# Antibody variants against an HPt domain from Selenomonas

The target was an HPt domain-containing protein from Selenomonas.

Target sequence: MEQLEIKQILSDAGTDYNKGLERFMGNVALYHKFLLKFLDDSSFAKFKESFAASDMEQAAKSVHTLKGTAGNLSLMSLFTAADEMVQALRVGKSSQETGPLAEQVEKVYNETCEAIRKTIK

Starting antibody Fv, with VH and VL each numbered sequentially: VH: EVQLVESGGGLVKPGGSLRLSCAASGFTFSKYDMHWVRQTPEKRLEWVATIDEDGDYTYFPDSVKGRFTISRDNAKNSLYLQMNSLRAEDTAVYYCARLLEIIPGPDDDLNDVWGQGTTVTVSS VL: DIVMTQTPLSLSVTPGQPASISCKSSQRDEYGYVVGNVNWYLQKPGQSPQLLIYYDIDRASGVPDRFSGSGSGTDFTLKISRVEAEDVGVYYCMQGTLISYTFGGGTKVEIK

Structure prediction before any mutation:
Amino acid sequence: MEQLEIKQILSDAGTDYNKGLERFMGNVALYHKFLLKFLDDSSFAKFKESFAASDMEQAAKSVHTLKGTAGNLSLMSLFTAADEMVQALRVGKSSQETGPLAEQVEKVYNETCEAIRKTIK
Amino acid sequence: EVQLVESGGGLVKPGGSLRLSCAASGFTFSKYDMHWVRQTPEKRLEWVATIDEDGDYTYFPDSVKGRFTISRDNAKNSLYLQMNSLRAEDTAVYYCARLLEIIPGPDDDLNDVWGQGTTVTVSS
Amino acid sequence: DIVMTQTPLSLSVTPGQPASISCKSSQRDEYGYVVGNVNWYLQKPGQSPQLLIYYDIDRASGVPDRFSGSGSGTDFTLKISRVEAEDVGVYYCMQGTLISYTFGGGTKVEIK
């Protein structure tokens, strides 16, 4: 798949591709390798599991890790969704407020991963 | 039971070469990126090399780029550092390390593993 | 190139008292903070470095809860709520990108 097509697929899903590539000093193959490694990320699954169990301390740690990983790869829609959840958990917002944020994290996570999977076809 | 053991350190003159080895045990070596980190006599820690799990990508700071090479033999659970054109400032204790992965996988060990180090002295 | 500026260079602490170590990254992220993956290490006398804190705030396995990490923007802090005799050694921060690693200069912690 051509680099420009990959860039378009990822950008449409909220990745700042040019900034991600800059973090890898312009090494395209290396940036793409780490994007593929993100499909093995465990932090979202840990967040989802902890949040469903009302373990908000572990949920906050897991979504903090997800936010950092997303930032490192310039997955900016995911970074933003994870950051909102981090802030909500830190101030102790209710389940009425955090439930929709958790749904948004999951939605954006799935969209981001699906975009990455399209790039390996 | 997770262990990294370095060997191959010694005294070498400036401009010389030295090859360090690291034997890994107690974990699936081929799953992890591996690193060399050195500690100077002033106790500064400096990263010097990284190799990915398959050996396809290697990274170095500018201070050693072009002089050092890193390699691995996954069948032997072994990591190597070839150091050429050695300089006095390369004098250090060299550690073999498995540093924590930046992207955590589902079964990743969330801890570092460091060897005991091997001493390299570059002196006339 | 990232530079990690660590302060102080040394601490002499009465047992049971708190300690705080600061690390500042030269990296400036256009998204408003340093991309977080600052780790903290302790090297006890005669030993290899050991991981204390990873991903800015998470304690490594077996690390007591008197150790805590925090950070915002380019400023990162390791706190020890009550220093014990086994806490002596040199502490290092480290910032890793996906392709490079940079250590702070170290902070020697001693017991008075």
């Amino acid at each position: 798949m051509e680099q420009l097509e990959i860039k378009q697929i990822l950008s449409d899903a909220g990745t700042d591709y040019n900034k991600g590539l800059e973090r890898f000093m312009g090494n395209v193959a290396l940036y793409h390798k780490f994007l593929l490694k993100f499909l093995d990320d465990s932090s979202f699954a840990k967040f989802k599991e902890s949040f469903a169990a009302s373990d908000m301390e572990q949920a906050a740690k897991s979504v903090h890790t997800l936010k950092g990983t997303a930032g490192n790869l310039s997955l900016m829609s995911l970074f933003t969704a994870a950051d909102e959840m981090v802030q909500a958990l830190r101030v102790g917002k209710s389940s009425q407020e955090t439930g929709p944020l958790a749904e948004q994290v999951e939605k954006v996570y799935n969209e981001t991963c699906e975009a990455i999977r399209k790039t390996i076809k | 039971e997770v262990q990294l053991v370095e060997s191959g350190g010694g005294l070498v003159k400036p401009g010389g070469s030295l090859r360090l080895s690291c034997a890994a045990s107690g974990f699936t070596f081929s799953k992890y990126d591996m690193h060399w980190v050195r500690q100077t006599p002033e106790k500064r820690l400096e990263w010097v090399a990284t190799i990915d799990e398959d050996g396809d990508y290697t990274y170095f700071p500018d201070s050693v780029k072009g002089r050092f090479t890193i390699s691995r033999d996954n069948a032997k659970n072994s990591l190597y550092l070839q150091m050429n054109s050695l300089r006095a400032e390369d004098t250090a204790v060299y550690y073999c390390a498995r540093l924590l992965e930046i992207i955590p996988g589902p079964d990743d060990d969330l801890n570092d593993v460091w060897g005991q180090g091997t001493t390299v002295t570059v002196s006339s | 190139d990232i530079v990690m500026t660590q302060t102080p260079l040394s601490l002499s602490v009465t047992p049971g008292q708190p300690a705080s170590i600061s690390c500042k990254s030269s990296q400036r992220d256009e998204y408003g903070y340093v991309v977080g993956n600052v780790n903290w290490y302790l090297q006890k006398p005669g030993q290899s470095p050991q991981l204390l804190i990873y991903y800015d705030i998470d304690r490594a396995s077996g690390v007591p809860d008197r150790f805590s990490g925090s950070g915002s923007g380019t400023d990162f802090t390791l706190k020890i709520s009550r220093v014990e005799a086994e806490d002596v050694g040199v502490y290092y921060c480290m910032q890793g990108t996906l392709i490079s690693y940079t250590f702070g200069g170290g902070t020697k912690v001693e017991i008075k």

All structures and effects on binding described here were computed, and none has been tested by experiment.

## The light-chain loops and the CDR-H2 edge

The first candidate carried VL G36R in CDR-L1, where the glycine had only grazed target Asn72. It was predicted to bind more weakly than the starting design, which remained the running best. The arginine lay against target Gly68, and elsewhere VL Tyr31 reached target Lys19 while VL Ile99 lost target Leu30. A long, charged side chain may have been hard to accommodate so close to a target helix, or the loop may have needed the flexibility of glycine.

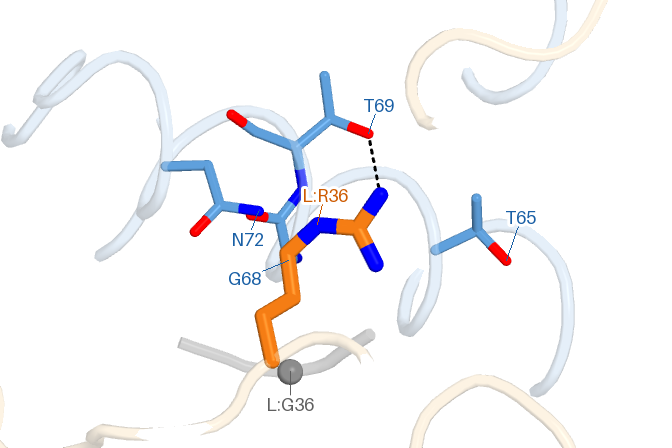
VL G36R near target Thr65, Gly68, Thr69 and Asn72, with the old side chain in gray, the new one in orange and target residues in blue. The close-ups each come from a single predicted structure, whose polar contacts are dashed; the text goes by what most predictions agree on, which may be fewer bonds.

The next candidate combined VH Y57K/VL Y55N. In CDR-H2, VH Tyr57 had rested against target Leu30 and Lys33, and in CDR-L2, VL Tyr55 had covered target Thr65. The pair underperformed in silico by a wide margin and was dropped. VH Lys57 found no steady partner, whereas VL Asn55 stayed against target Thr65 and hydrogen-bonded to it. The salt bridge to target Lys37 passed from VH Glu53 to VH Glu101, and VH Pro104 lost part of its hold. Giving up both aromatic rings and placing a positive charge near target Lys33 could each have contributed, but their shares could not be separated.

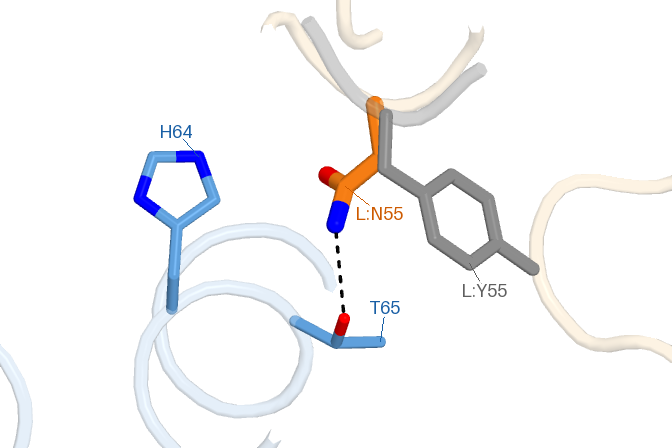
VL Y55N beside target His64 and Thr65.

VL D56N removed the charge from a CDR-L2 aspartate that had been in marginal contact with target His64. Predicted affinity hardly moved, and the mutation was not kept. The asparagine settled more closely against the histidine, but VL Ile57 lost its own contact there and VH Ile103 left target Phe34. The gain and the losses may have cancelled.

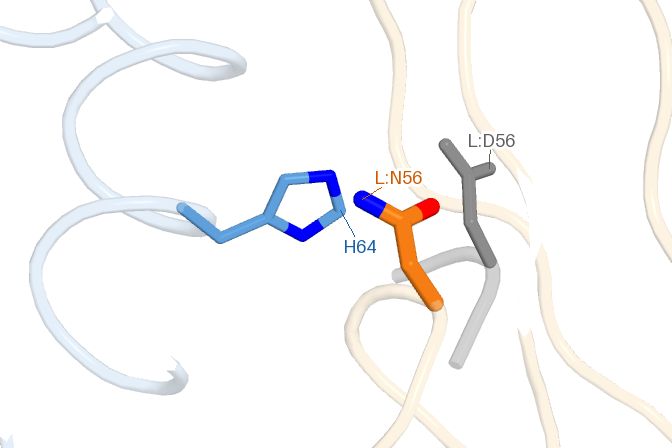
VL D56N next to target His64.

In CDR-L1, VL D29A replaced an aspartate that had formed a salt bridge with target Arg23. This candidate performed about as well in silico as the running best, which stayed in place. The alanine made no lasting contact, and CDR-H3 lost some of its hydrogen bonding to target Ser42. The salt bridge apparently contributed little net affinity, as is common when charged groups can interact with water instead.

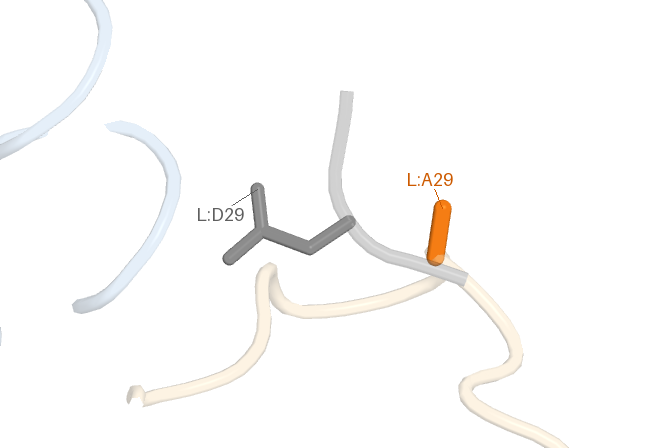
VL D29A, with the old binder superimposed on the new pose.

VL I99Y put an aromatic ring into CDR-L3, where the isoleucine had touched a hydrophobic patch made of target Phe24, Met25 and Leu30. The mutation was expected neither to help nor to hurt, so isoleucine was retained. The tyrosine kept target Leu30 and exchanged the other partners for target Phe34, which VH Ile102 now reached as well. The patch seemed to accept either large side chain, with the contact moving across it rather than improving.

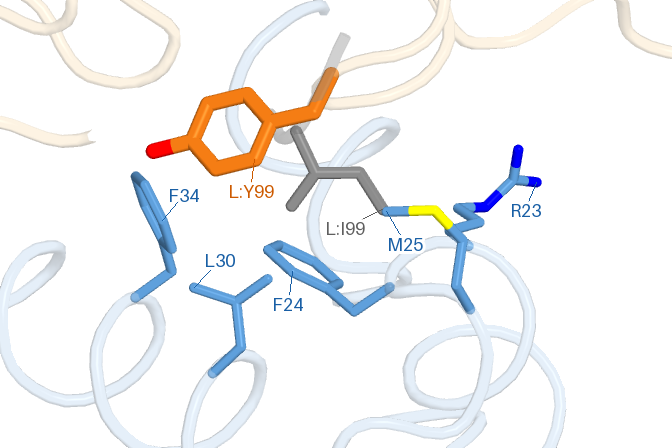
VL I99Y among target Arg23, Phe24, Met25, Leu30 and Phe34.

## The heavy-chain loops

VH P106T altered a CDR-H3 proline that had leaned on target Asp40. No appreciable change in affinity was expected, and the starting design remained the running best. The threonine had no stable contact with the target, and nearby VH Pro104 lost a hydrogen bond to target Ser42 along with its contact with target Thr65. Neither the rigidity of VH Pro106 nor its contact with the aspartate appeared essential.

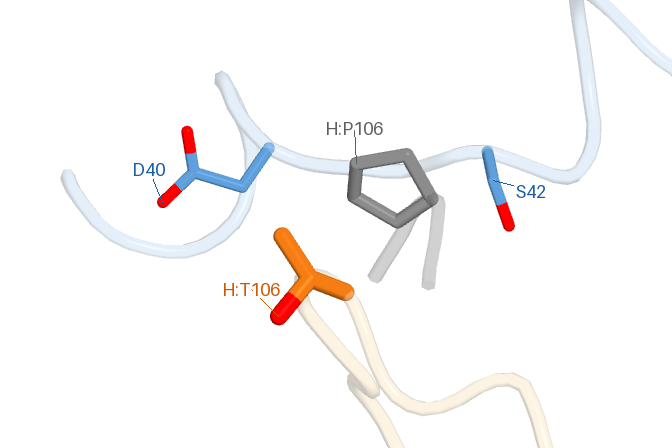
VH P106T with target Asp40 and Ser42.

VH Y57E introduced an acid in place of the tyrosine that lay across target Leu30 and Lys33. It was expected to reduce affinity and was set aside. Despite the nearby lysine, the glutamate formed no salt bridge and merely brushed target Asn27. The bridge between VH Glu53 and target Lys37 also disappeared. The tyrosine's value probably lay in covering the leucine and the hydrocarbon stem of the lysine, whose charge already had partners in VH Asp52 and Glu53.

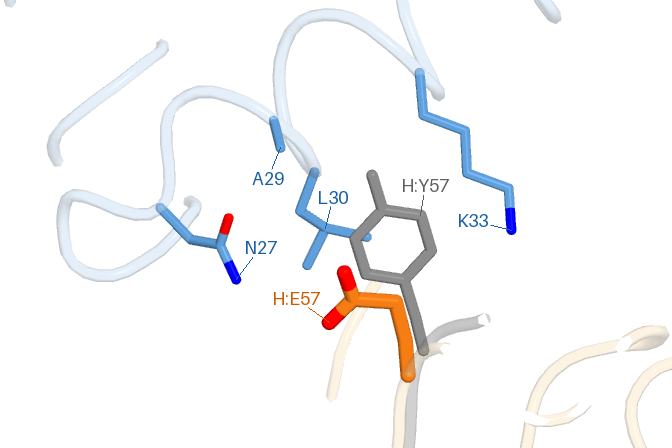
VH Y57E near target Asn27, Ala29, Leu30 and Lys33.

VH P104Q changed a CDR-H3 proline that had touched target Thr65 and made backbone hydrogen bonds with target Ser42. This candidate was predicted to bind more tightly and became the running best. The glutamine preserved those hydrogen bonds but gave up the threonine. Around it the interface shifted: VH Ile102 took over target Thr69 from VH Ile103, which also left target Phe34, and VH Gly105 lost its bond to target Ser42. Meanwhile VL Val35 gained a backbone hydrogen bond to target Asn72. Since the glutamine added no contact of its own, the benefit may have come from freeing the loop of the proline ring and letting it settle differently.

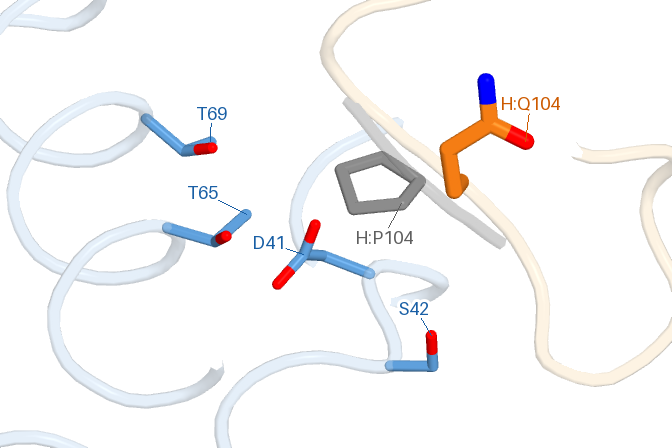
VH P104Q with target Asp41, Ser42, Thr65 and Thr69.

## The charges beside CDR-L1

With VH Gln104 in place, VL E30D shortened a CDR-L1 glutamate that had sat close to the like charge of target Asp16. The candidate was roughly level with the running best in silico and was not adopted. The aspartate escaped that close approach and formed a salt bridge with target Lys19. The pairing looked more favorable, but the cost of stripping water from both charges may have offset it.

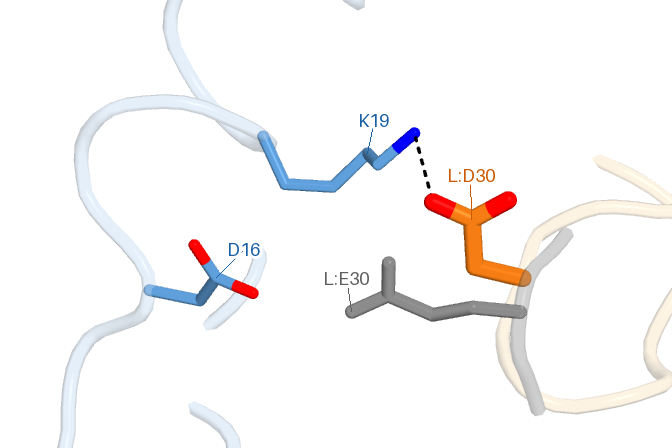
VL E30D near target Asp16 and Lys19.

## The hydrophobic patch and its rim

VH I103F/VL L98P changed both CDR3 loops at once. In the running best, VH Ile103 had contacted target Lys37, Phe38 and Asp41, while VL Leu98 had nestled among target Phe24, Phe34, Asn72 and Leu73. Together the mutations were expected to hurt, and they were not carried forward. VL Pro98 reached only target Arg23 and Phe24. VH Phe103 abandoned the isoleucine's partners for target Phe24, Phe34 and Asn72, on the surface the leucine had covered, and VH Ile102 and Pro106 lost contacts. The ring seemed to have moved into a vacancy without making up for it, though this candidate alone could not show which mutation was responsible.

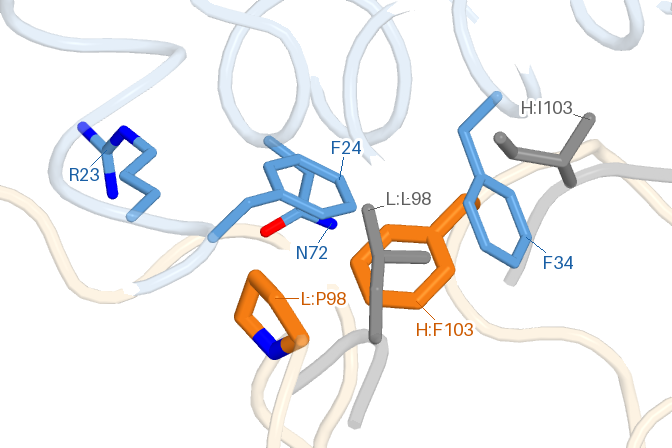
VH I103F/VL L98P with target Arg23, Phe24, Phe34 and Asn72, the old binder superimposed on the new pose.

VH I103F was then tried alone, again replacing the isoleucine beside target Lys37, Phe38 and Asp41. Predicted binding was essentially unchanged, and the running best kept its isoleucine. This time the phenylalanine held the original partners and added target Phe34, Thr69 and Leu73. However, VH Ile102 lost target Thr69 and VH Pro106 lost target Ser42, so the ring may have gained surface at its neighbors' expense. The result pointed to VL L98P, alone or through its pairing with the phenylalanine, as the likely liability in the previous candidate.

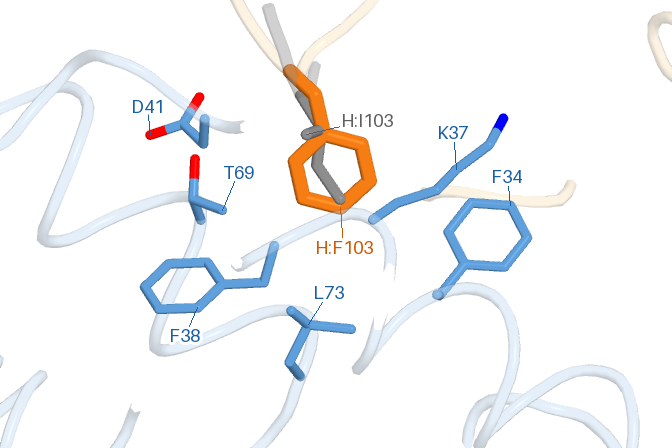
VH I103F among target Phe34, Lys37, Phe38, Asp41, Thr69 and Leu73.

VH Y57N placed a small, neutral amide where the tyrosine now spanned target Ala29, Leu30 and Lys33. The candidate underperformed the running best in silico and was discarded. The asparagine kept only a glancing contact with target Lys33. Farther away, VL Val35 and Asp56 lost hydrogen bonds, although VL Tyr55 bonded to target Thr69. Basic, acidic and neutral replacements had all failed to reproduce the packing of VH Tyr57, which suggested that its broad ring mattered more than charge.

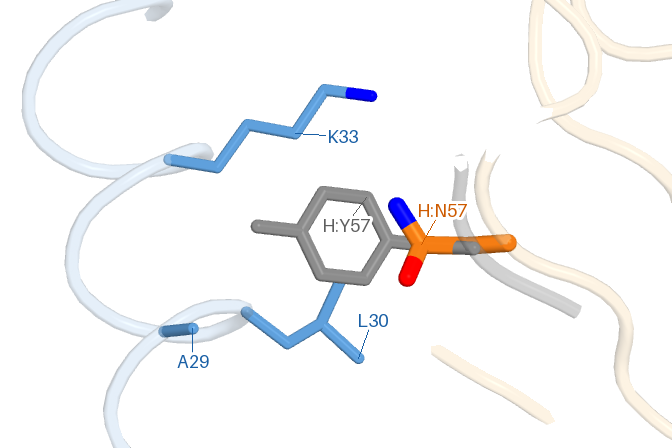
VH Y57N beside target Ala29, Leu30 and Lys33.

## The flanks of CDR-L3 and CDR-L1

VL G96S added a small side chain at a CDR-L3 position that had no persistent contact with the target. The mutation was expected to enhance affinity, and it joined VH P104Q in the running best. The serine did not engage the target either, and no other contact changed, so the contacts did not explain the result. Serine allows fewer backbone conformations than glycine and might have steadied the loop.

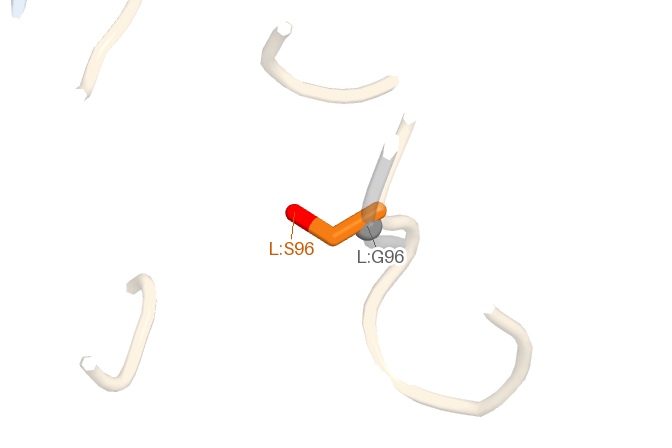
VL G96S, with no target residue close enough to be shown.

VL E30D/N37F made two substitutions in CDR-L1. VL Glu30 still lay near the negative charge of target Asp16, and VL Asn37 had scarcely reached target Gly68 and Asn72. This candidate outperformed the running best in silico, and both mutations were kept. VL Asp30 again paired with target Lys19, VL Phe37 lay against target Thr65 and Gly68, and VH Tyr57 picked up contact with target Ala29. A glycine leaves an open spot on a helix that an aromatic ring can cover well. Because VL E30D had made little difference earlier, the phenylalanine was the more plausible contributor, but it was never tried alone and the background had since changed, so the credit belonged to the pair.

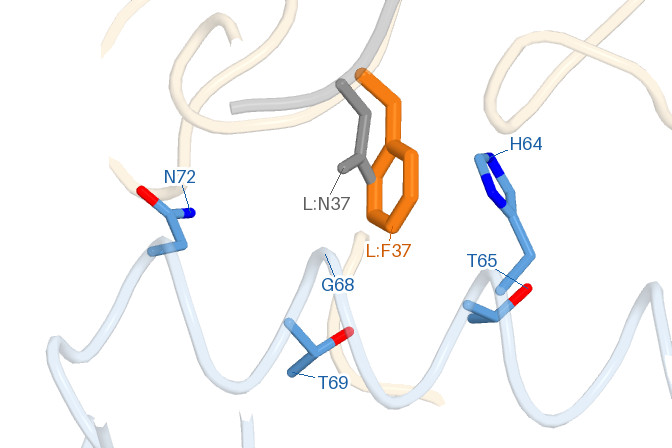
VL N37F with target His64, Thr65, Gly68, Thr69 and Asn72.

## The interface as a whole

The best design overall carried VH P104Q and VL E30D/N37F/G96S. It was predicted to bind far more tightly than the starting design, and its interface was modeled with confidence.

Final sequence: VH: EVQLVESGGGLVKPGGSLRLSCAASGFTFSKYDMHWVRQTPEKRLEWVATIDEDGDYTYFPDSVKGRFTISRDNAKNSLYLQMNSLRAEDTAVYYCARLLEIIQGPDDDLNDVWGQGTTVTVSS VL: DIVMTQTPLSLSVTPGQPASISCKSSQRDDYGYVVGFVNWYLQKPGQSPQLLIYYDIDRASGVPDRFSGSGSGTDFTLKISRVEAEDVGVYYCMQSTLISYTFGGGTKVEIK

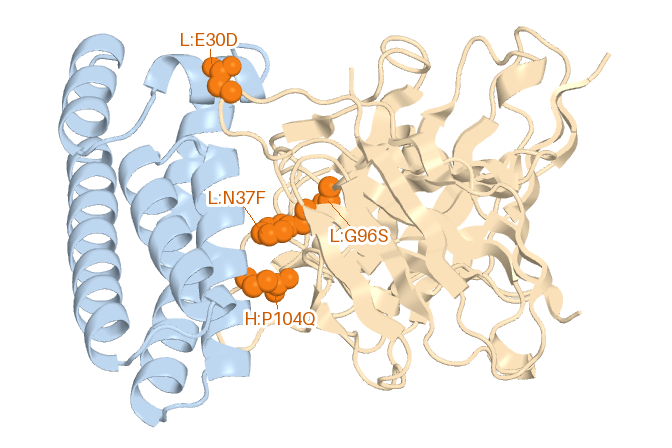
The whole final complex, with the target in pale blue, the binder in pale orange and the side chains that differ from the start as orange spheres.

The predictions favored a binder that covered the target's helices with large nonpolar side chains. These included tyrosine at VH 57 against target Ala29, Leu30 and Lys33, and leucine at VL 98 among target Phe24, Phe34 and Leu73. Phenylalanine at VL 37, over target Thr65 and Gly68, was favored in company with aspartate at VL 30. At VH 103 and VL 99, isoleucine sufficed and an aromatic ring offered no clear advantage. Within the loops, the models preferred glutamine to proline at VH 104, with the backbone still bonded to target Ser42, and serine to glycine at VL 96.

Acidic side chains complemented the target's positive charges: VH Asp52, Glu53 and Glu101 faced target Lys33 and Lys37, while VL Asp29 and Asp30 faced target Arg23 and Lys19. The VH acids were never varied, and removing or adding a CDR-L1 salt bridge alone barely altered predicted affinity. The changes to avoid, according to the predictions, were a charged or small polar residue at VH 57, particularly lysine there combined with asparagine at VL 55, arginine in place of VL Gly36, and probably proline at VL 98.